# A nanobody against TnpV, mutation by mutation

The target was the TnpV protein from Clostridia: MGRKKEELSIFEQMGGTYTEKDGILYPNICIGEEETEAMQNTFSGKYGDLWKKYLKENQLERYYHLVHLGQLRQKAAEINEEANELLERIMQKYLQKHKPENPDSTMEMWQLREQAKAMAEEVVLQDVVYCYH

The starting nanobody, numbered sequentially along its chain, was: QVQLVESGGGLVQAGGSLRLSCAASGSTSSIYLMGWYRQAPGKQRDFLAVIKRDGSTEYADSVKGRFTISRDNAKNTAYLQMNSLKVEDTAVYYCAAMGPGWFDPEYWGQGTQVTVSS

In silico complex, binder last:
């Protein structure tokens, strides 16, 4: 069964490859599951990676359930995005209420940003990252 | 992603000088601020100096006149020249970098030990 050469399958669009042998293309896929654990454990952002580690250490059945479904990487990326969105919202609220005494001081500005991030990150880790998903 | 690597630390006698270097690699076009901190055992971390991309600087009062921060934008490297060193300057010295936005990521080196003997 042939197909149009300029049209990519979903497998190819996601980076799937083929091995050619005697003019026949054989897909390089895993039998049984769509992805192995190693394929799903690529970088998913700071908070996504922290969540995957938390999940594996604290909720092992959920971790392997997501591996079995081929969904670990996608879920970790979603968690990372949610975490960064919450971080930004909390930092914005903090910085609206807390201003440097000297607005021209780079050191005061930097320290204030660090304070906002440290406070916001504590909430994000507790409410999003170190949680069941 | 940015990685920072400090170098130039070591043992020096009081009154001496050291020059620390902080080389940045990776997505360095995002770096606007570079700065130096230090932390001695059992003490809070001290912010020492910061330099903007345009070369403008700011220093903590505790190091004004003794420490000079500089940067080479072509090499993506910041330097801390430390003169007239005192035993109280003994600490782990950290390089940090940040972009111009309030929500931009902040990067830290792993630190280099400076020990000033009397």
């Amino acid at each position: 069964m042939g197909r149009k050469k300029e049209e990519l399958s979903i497998f190819e669009q996601m980076g799937g490859t083929y091995t050619e042998k005697d003019g026949i293309l054989y897909p390089n896929i895993c039998i049984g599951e769509e992805e192995t654990e190693a394929m799903q454990n690529t970088f998913s952002g700071k908070y996504g990676d922290l969540w995957k580690k938390y999940l594996k250490e604290n909720q092992l059945e959920r971790y392997y359930h997501l591996v079995h479904l081929g969904q670990l990487r996608q879920k970790a990326a979603e968690i990372n995005e949610e975490a960064n969105e919450l971080l930004e919202r909390i930092m914005q609220k903090y910085l609206q209420k807390h201003k440097p005494e000297n607005p021209d001081s780079t050191m005061e500005m930097w320290q204030l940003r660090e304070q906002a991030k440290a406070m916001a990150e504590e909430v994000v880790l507790q409410d999003v990252v170190y949680c069941y998903h | 992603q940015v990685q920072l690597v400090e170098s130039g630390g070591g043992l020096v006698q009081a009154g001496g000088s050291l020059r620390l270097s902080c080389a940045a690699s990776g997505s360095t076009s995002s770096i606007y601020l570079m700065g130096w901190y230090r932390q001695a055992p059992g003490k809070q971390r001290d912010f020492l100096a910061v330099i903007k991309r345009d070369g403008s600087t700011e220093y903590a009062d505790s190091v004004k006149g003794r420490f000079t921060i500089s940067r080479d934008n072509a090499k993506n490297t910041a330097y801390l020249q430390m003169n007239s060193l005192k035993v109280e300057d003994t600490a782990v010295y950290y390089c940090a970098a940040m972009g111009p936005g309030w929500f931009d990521p902040e990067y830290w080196g792993q630190g280099t030990q400076v020990t000033v003997s009397s």

Every structure and every effect on binding described here was predicted by computer, not measured.

## CDR3 and its neighbours

We began with E58V/M98Y/E106W. In the binder's CDR2, E58 hydrogen-bonded to target S105 and the backbone of target T106 and M107. In CDR3, M98 lay against target W110 and R113, while E106 hydrogen-bonded to W110 and sat near the like-charged target E114. The variant was predicted to bind far worse, with no reliable placement on the target. Losing the glutamate's hydrogen bonds or crowding W110 with new rings could each explain that.

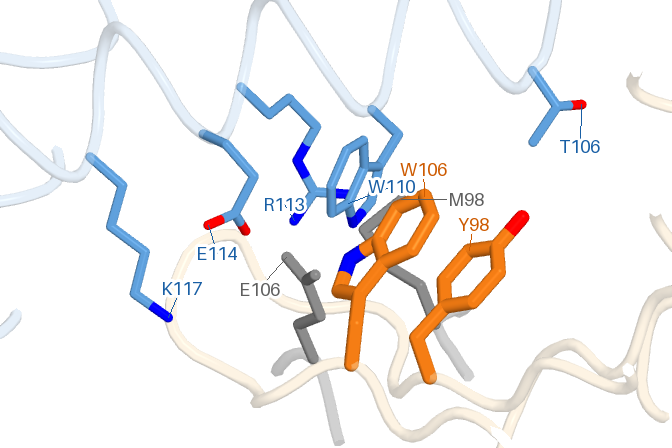
Binder mutations E106W and M98Y near target W110, R113 and E114, with old side chains in gray, new ones in orange and target residues in blue. Only one of the repeated predictions is pictured each time, with dashes for its possible hydrogen bonds; the text counts only contacts that most of the models share.

Round two made F103Y, altering a CDR3 ring that rested against target E88, M91 and Q92. Predicted binding was much weaker, and the complex could not be modelled with confidence. Tyrosine adds only a hydroxyl, so perhaps this arrangement left it no room or no suitable partner.

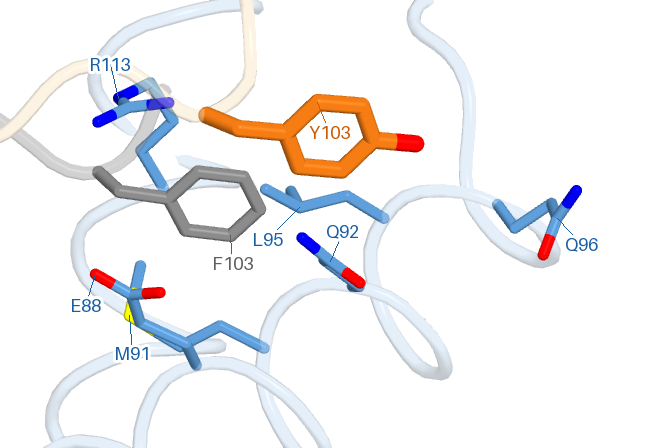
Binder F103Y beside target E88, M91 and Q92.

Next came E106T alone, replacing the binder glutamate that touched target W110 and E114. This design was predicted to bind better. The threonine contacted E114 and hydrogen-bonded to it, so a likely repulsion between acids had given way to a favorable pairing. Binder Y37, M98 and W102 gained contacts with target W110, E114 and M91 respectively, although W102 left target M109 and binder F103 left Q92. The E106T variant became the working design.

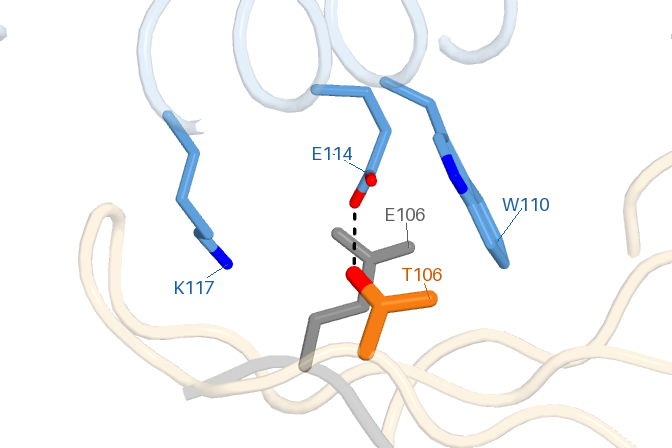
Binder E106T with target W110, E114 and K117.

Round four combined Y59F/D104E/T106P in the binder. Y59 only grazed target M107, the backbone of D104 hydrogen-bonded to target K117, and T106 held its new bond to target E114. The combination was predicted to bind far more weakly and had no dependable binding mode. Proline cannot donate that hydrogen bond and also constrains the backbone, which makes it a suspect, but it was never tested alone.

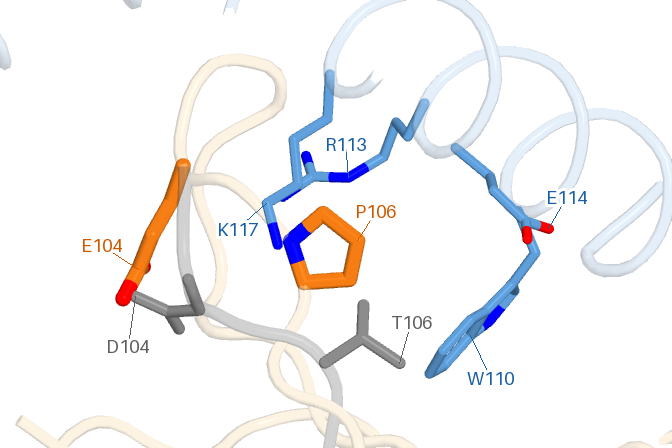
Binder T106P and D104E near target R113, E114 and K117.

## Across CDR1 and CDR3

In round five, S30G removed a CDR1 side chain that had no lasting contact with the target. The design was predicted to bind about as well as before. Glycine stayed clear of the target too, consistent with a position outside the interface, and the working design kept its serine.

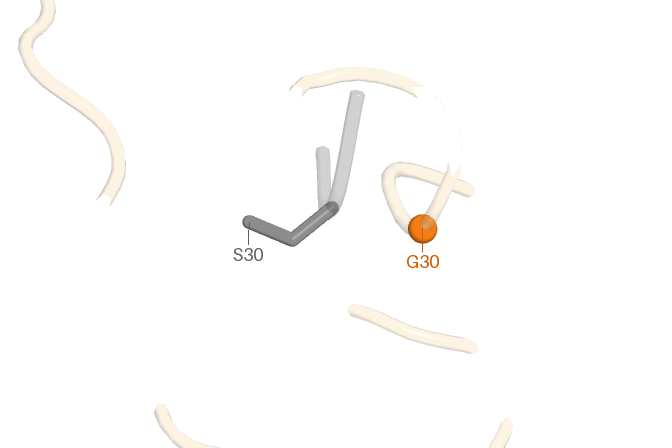
Binder S30G, with no target residue near enough to be drawn.

We then returned to CDR3 with M98D/G101L/F103I. Binder M98 touched target W110, R113 and E114, the backbone of G101 hydrogen-bonded to R113, and F103 met target E88 and M91. This variant was predicted to bind much worse, and its position on the target was uncertain. An aspartate near E114, a loop deprived of glycine's flexibility and the loss of an aromatic ring were all plausible causes that this round could not separate.

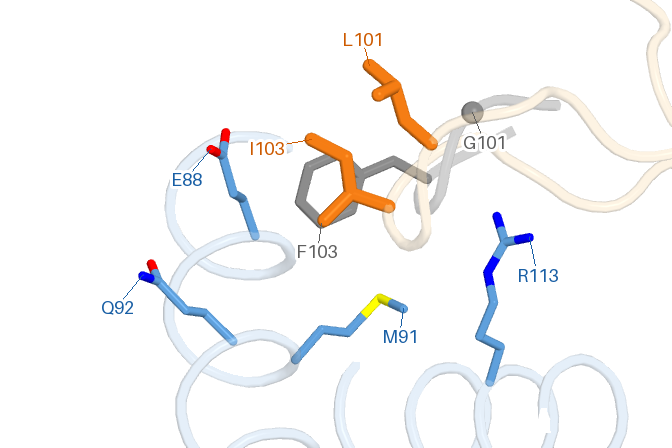
Binder F103I and G101L near target E88, M91, Q92 and R113.

Round seven brought I31L/M98R/P100A. Binder I31 made no persistent contact, M98 still lay across target W110, R113 and E114, and P100 just brushed R113. Together, these mutations were predicted to make the nanobody bind more tightly, and all three entered the working design.

Neither L31 nor A100 engaged the target steadily. R98 stayed against W110 and R113, despite sharing the latter's positive charge. Binder T106 gained contact and a hydrogen bond with W110, while binder Y37 lost both, and the backbone of binder G99 let go of R113. Arginine's long side chain may suit the tryptophan's face, or removing proline may have let the loop settle, but no single mutation could be credited.

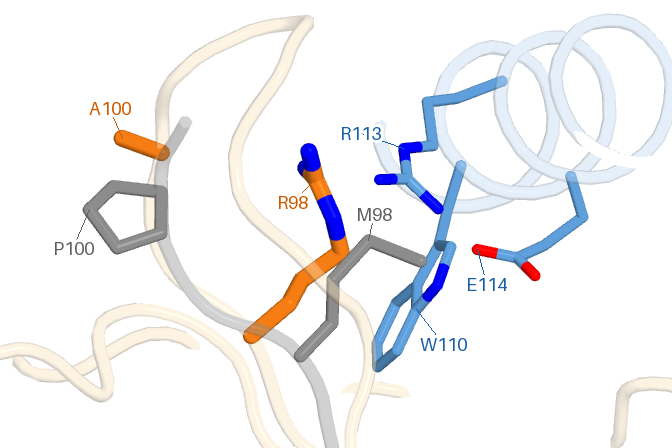
Binder M98R and P100A beside target W110, R113 and E114.

## Around target T106 and its surroundings

The mutation in round eight was L33M, at a CDR1 leucine nestled against target T106 and W110. Although chemically modest, it was predicted to make binding far worse, leaving no trustworthy model of the complex. The compact, branched shape of leucine probably mattered here, beyond its being hydrophobic.

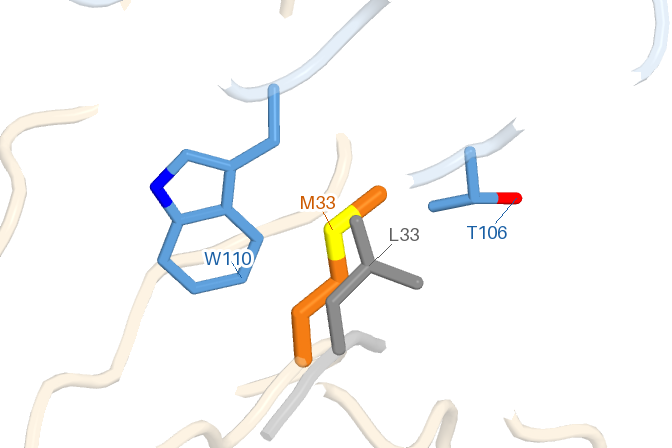
Binder L33M next to target T106 and W110.

Round nine moved to CDR2 with V50Y, where the valine fitted among target T106, M107 and W110. The tyrosine variant was predicted to bind much more weakly and could not be placed convincingly. A space enclosed by those residues was probably too small for a ring.

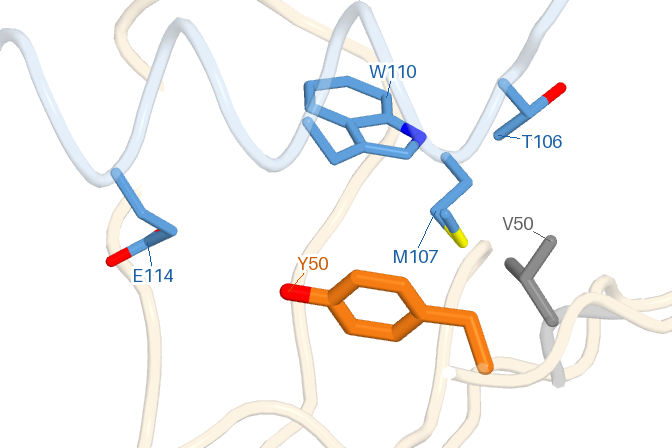
Binder V50Y among target T106, M107, W110 and E114.

Nearby, K52E reversed the charge of a binder lysine that leaned on target T106. Again the design was predicted to bind far worse, with no well-defined complex. The lysine had no salt bridge to the target, so the contacts did not fully explain this. Its long hydrocarbon stem may have covered the threonine better than glutamate could.

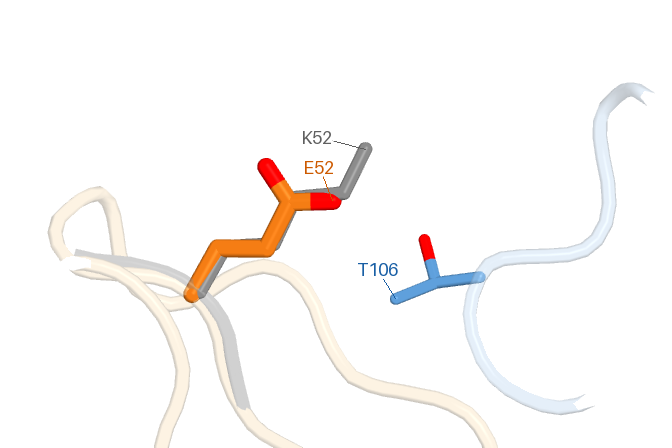
Binder K52E, laid onto the earlier design's pose, beside target T106.

Round eleven tried Y32E, at a CDR1 tyrosine with no regular contact with the target. The resulting nanobody was predicted to bind better, and the mutation was carried forward. E32 made no steady contact either, but over in CDR3, binder T106 exchanged its hydrogen bond to target W110 for one to target R113. The benefit was presumably indirect, and the contacts did not reveal its cause.

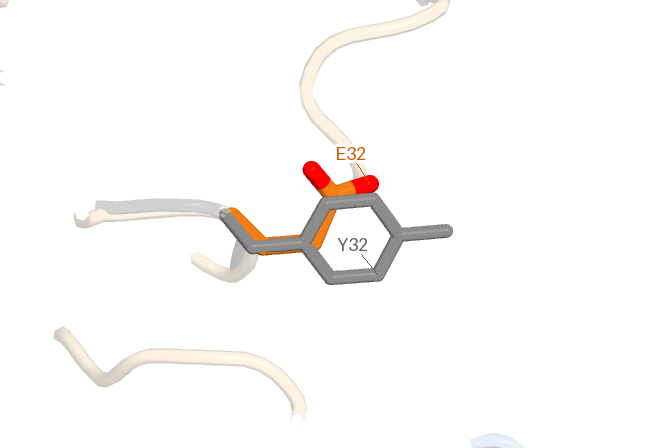
Binder Y32E, with no target residue within drawing range.

## Along the target helix bearing W110 and R113

With A97F, round twelve enlarged a CDR3 alanine that only skimmed target W110. Predicted binding was essentially unchanged. The phenylalanine touched W110 just as lightly, suggesting that its bulk pointed away from the interface. The working design retained A97.

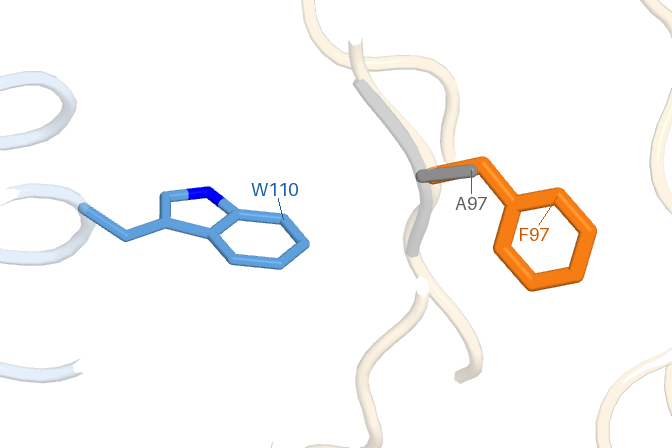
Binder A97F near target W110.

G35L, in round thirteen, added a side chain at a CDR1 glycine that also had only a glancing contact with target W110. This variant was predicted to bind far worse, and no credible bound arrangement emerged. The glycine may have mattered for the empty space it left for the tryptophan.

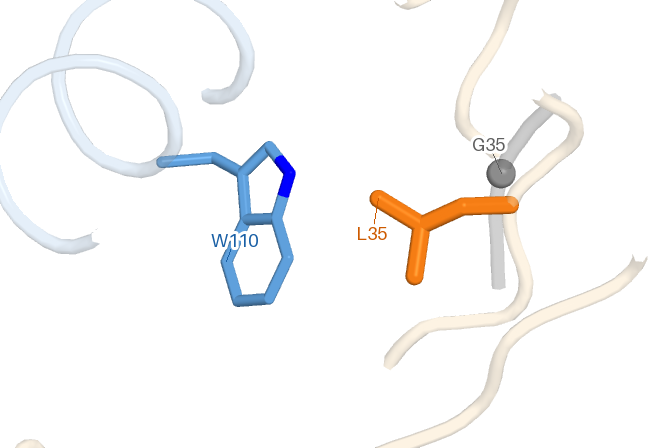
Binder G35L facing target W110.

Round fourteen tested W102H. By then, this CDR3 tryptophan spread across target M91, L95, M109, L112, R113 and A116. It also hydrogen-bonded to the backbone of M91 and, through its own backbone, to R113. The histidine variant was predicted to bind more weakly.

H102 touched and hydrogen-bonded to R113 alone. Binder R98, D104 and T106 all lost interactions with that arginine, while binder F103 gained contact with M91 and binder T106 regained its bond to target W110. The smaller, more polar ring apparently could not cover the hydrophobic patch, and the working design kept W102.

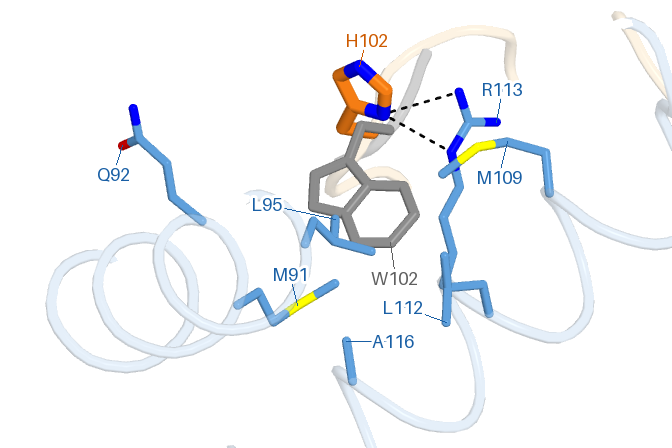
Binder W102H amid target M91, L95, M109, L112, R113 and A116.

Round fifteen made the conservative mutations R98K/F103Y/T106S. Binder R98 lay against target W110 and R113, and F103 against target E88. Binder T106 touched W110 and E114 and hydrogen-bonded to R113 and E114. The trio was predicted to bind much worse.

K98 kept the arginine's contacts, Y103 shifted to target Q92 and made a backbone hydrogen bond to R113, and S106 hydrogen-bonded to W110 and E114 without the threonine's close packing. Meanwhile, binder W102 lost its hold on target M91 and A116. That displacement may have been the real cost. F103Y was a suspect, having hurt alone in an earlier design, though the other mutations could have contributed.

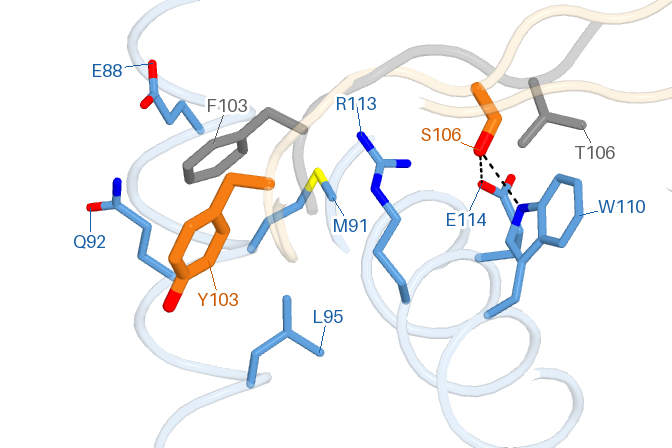
Binder F103Y and T106S near target E88, Q92, W110, R113 and E114.

In round sixteen, G35D put an acid in place of the binder glycine at the edge of target W110. The nanobody was predicted to bind far more weakly, and how it would sit on the target was unresolved. With hydrophobic leucine and charged aspartate faring alike, lack of room seemed the simplest explanation.

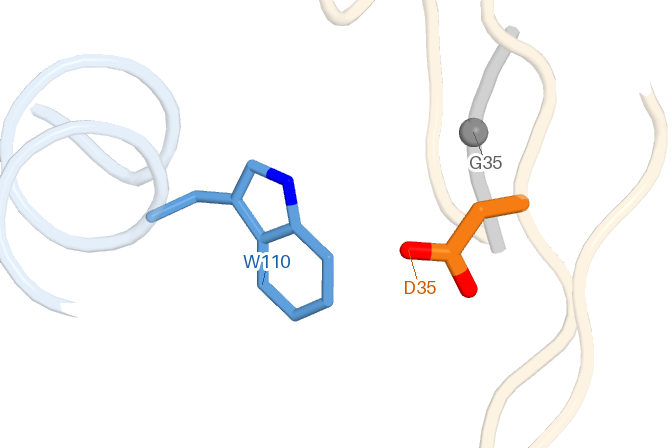
Binder G35D beside target W110.

Round seventeen joined A100K/F103W/T106D. Binder A100 had no stable contact, F103 touched target E88, and binder T106 sat against target W110 and E114 while hydrogen-bonding to R113 and E114. This design was predicted to bind far worse.

K100 remained out of contact, W103 reached target E88, M91 and Q92, and D106 formed a salt bridge with R113 but brought a negative charge back beside E114. Binder Y37 gained a hydrogen bond to E114, whereas binder W102 lost M91 and L112. Repulsion and a displaced W102 may have outweighed the new contacts, though none of these mutations was isolated.

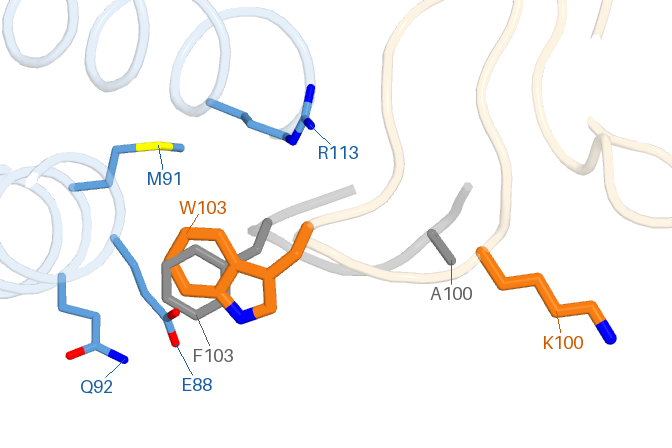
Binder F103W and A100K near target E88, M91, Q92 and R113.

## The interface as a whole

The best design was the one from round eleven, carrying I31L/Y32E/M98R/P100A/E106T. It was predicted to bind far better than the starting nanobody, with moderate confidence in its modelled interface.

Its sequence was: QVQLVESGGGLVQAGGSLRLSCAASGSTSSLELMGWYRQAPGKQRDFLAVIKRDGSTEYADSVKGRFTISRDNAKNTAYLQMNSLKVEDTAVYYCAARGAGWFDPTYWGQGTQVTVSS

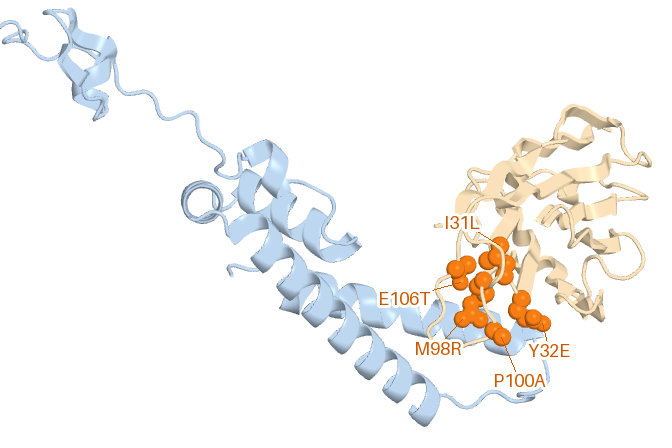
The final complex, with the target in pale blue, the binder in pale orange and the side chains that differ from the start as orange spheres.

So what did this target want? Around target T106, M107 and W110, the predictions favored a close hydrophobic fit from binder L33, F47, V50 and A96, with glycine leaving room at 35. They disfavored methionine at 33, tyrosine at 50 and an acid replacing binder K52. Binder E58 supplied hydrogen bonds to target S105 and the neighbouring backbone, although its contribution was never tested alone.

Over the patch formed by target M91, L95, M109, L112 and A116, the predictions favored the large ring of binder W102, with phenylalanine beside it at 103. Every variant that replaced that phenylalanine was predicted to bind far worse, though only tyrosine was tried by itself.

At target W110, R113 and E114, they favored a small, neutral hydrogen-bond donor at binder position 106, with threonine the best tried. Long side chains such as methionine and arginine fitted at 98, and the backbones of binder W102 and D104 held R113. Overall, the predictions argued against placing an acid beside target E114, crowding target W110, or gaining contacts at the expense of binder W102.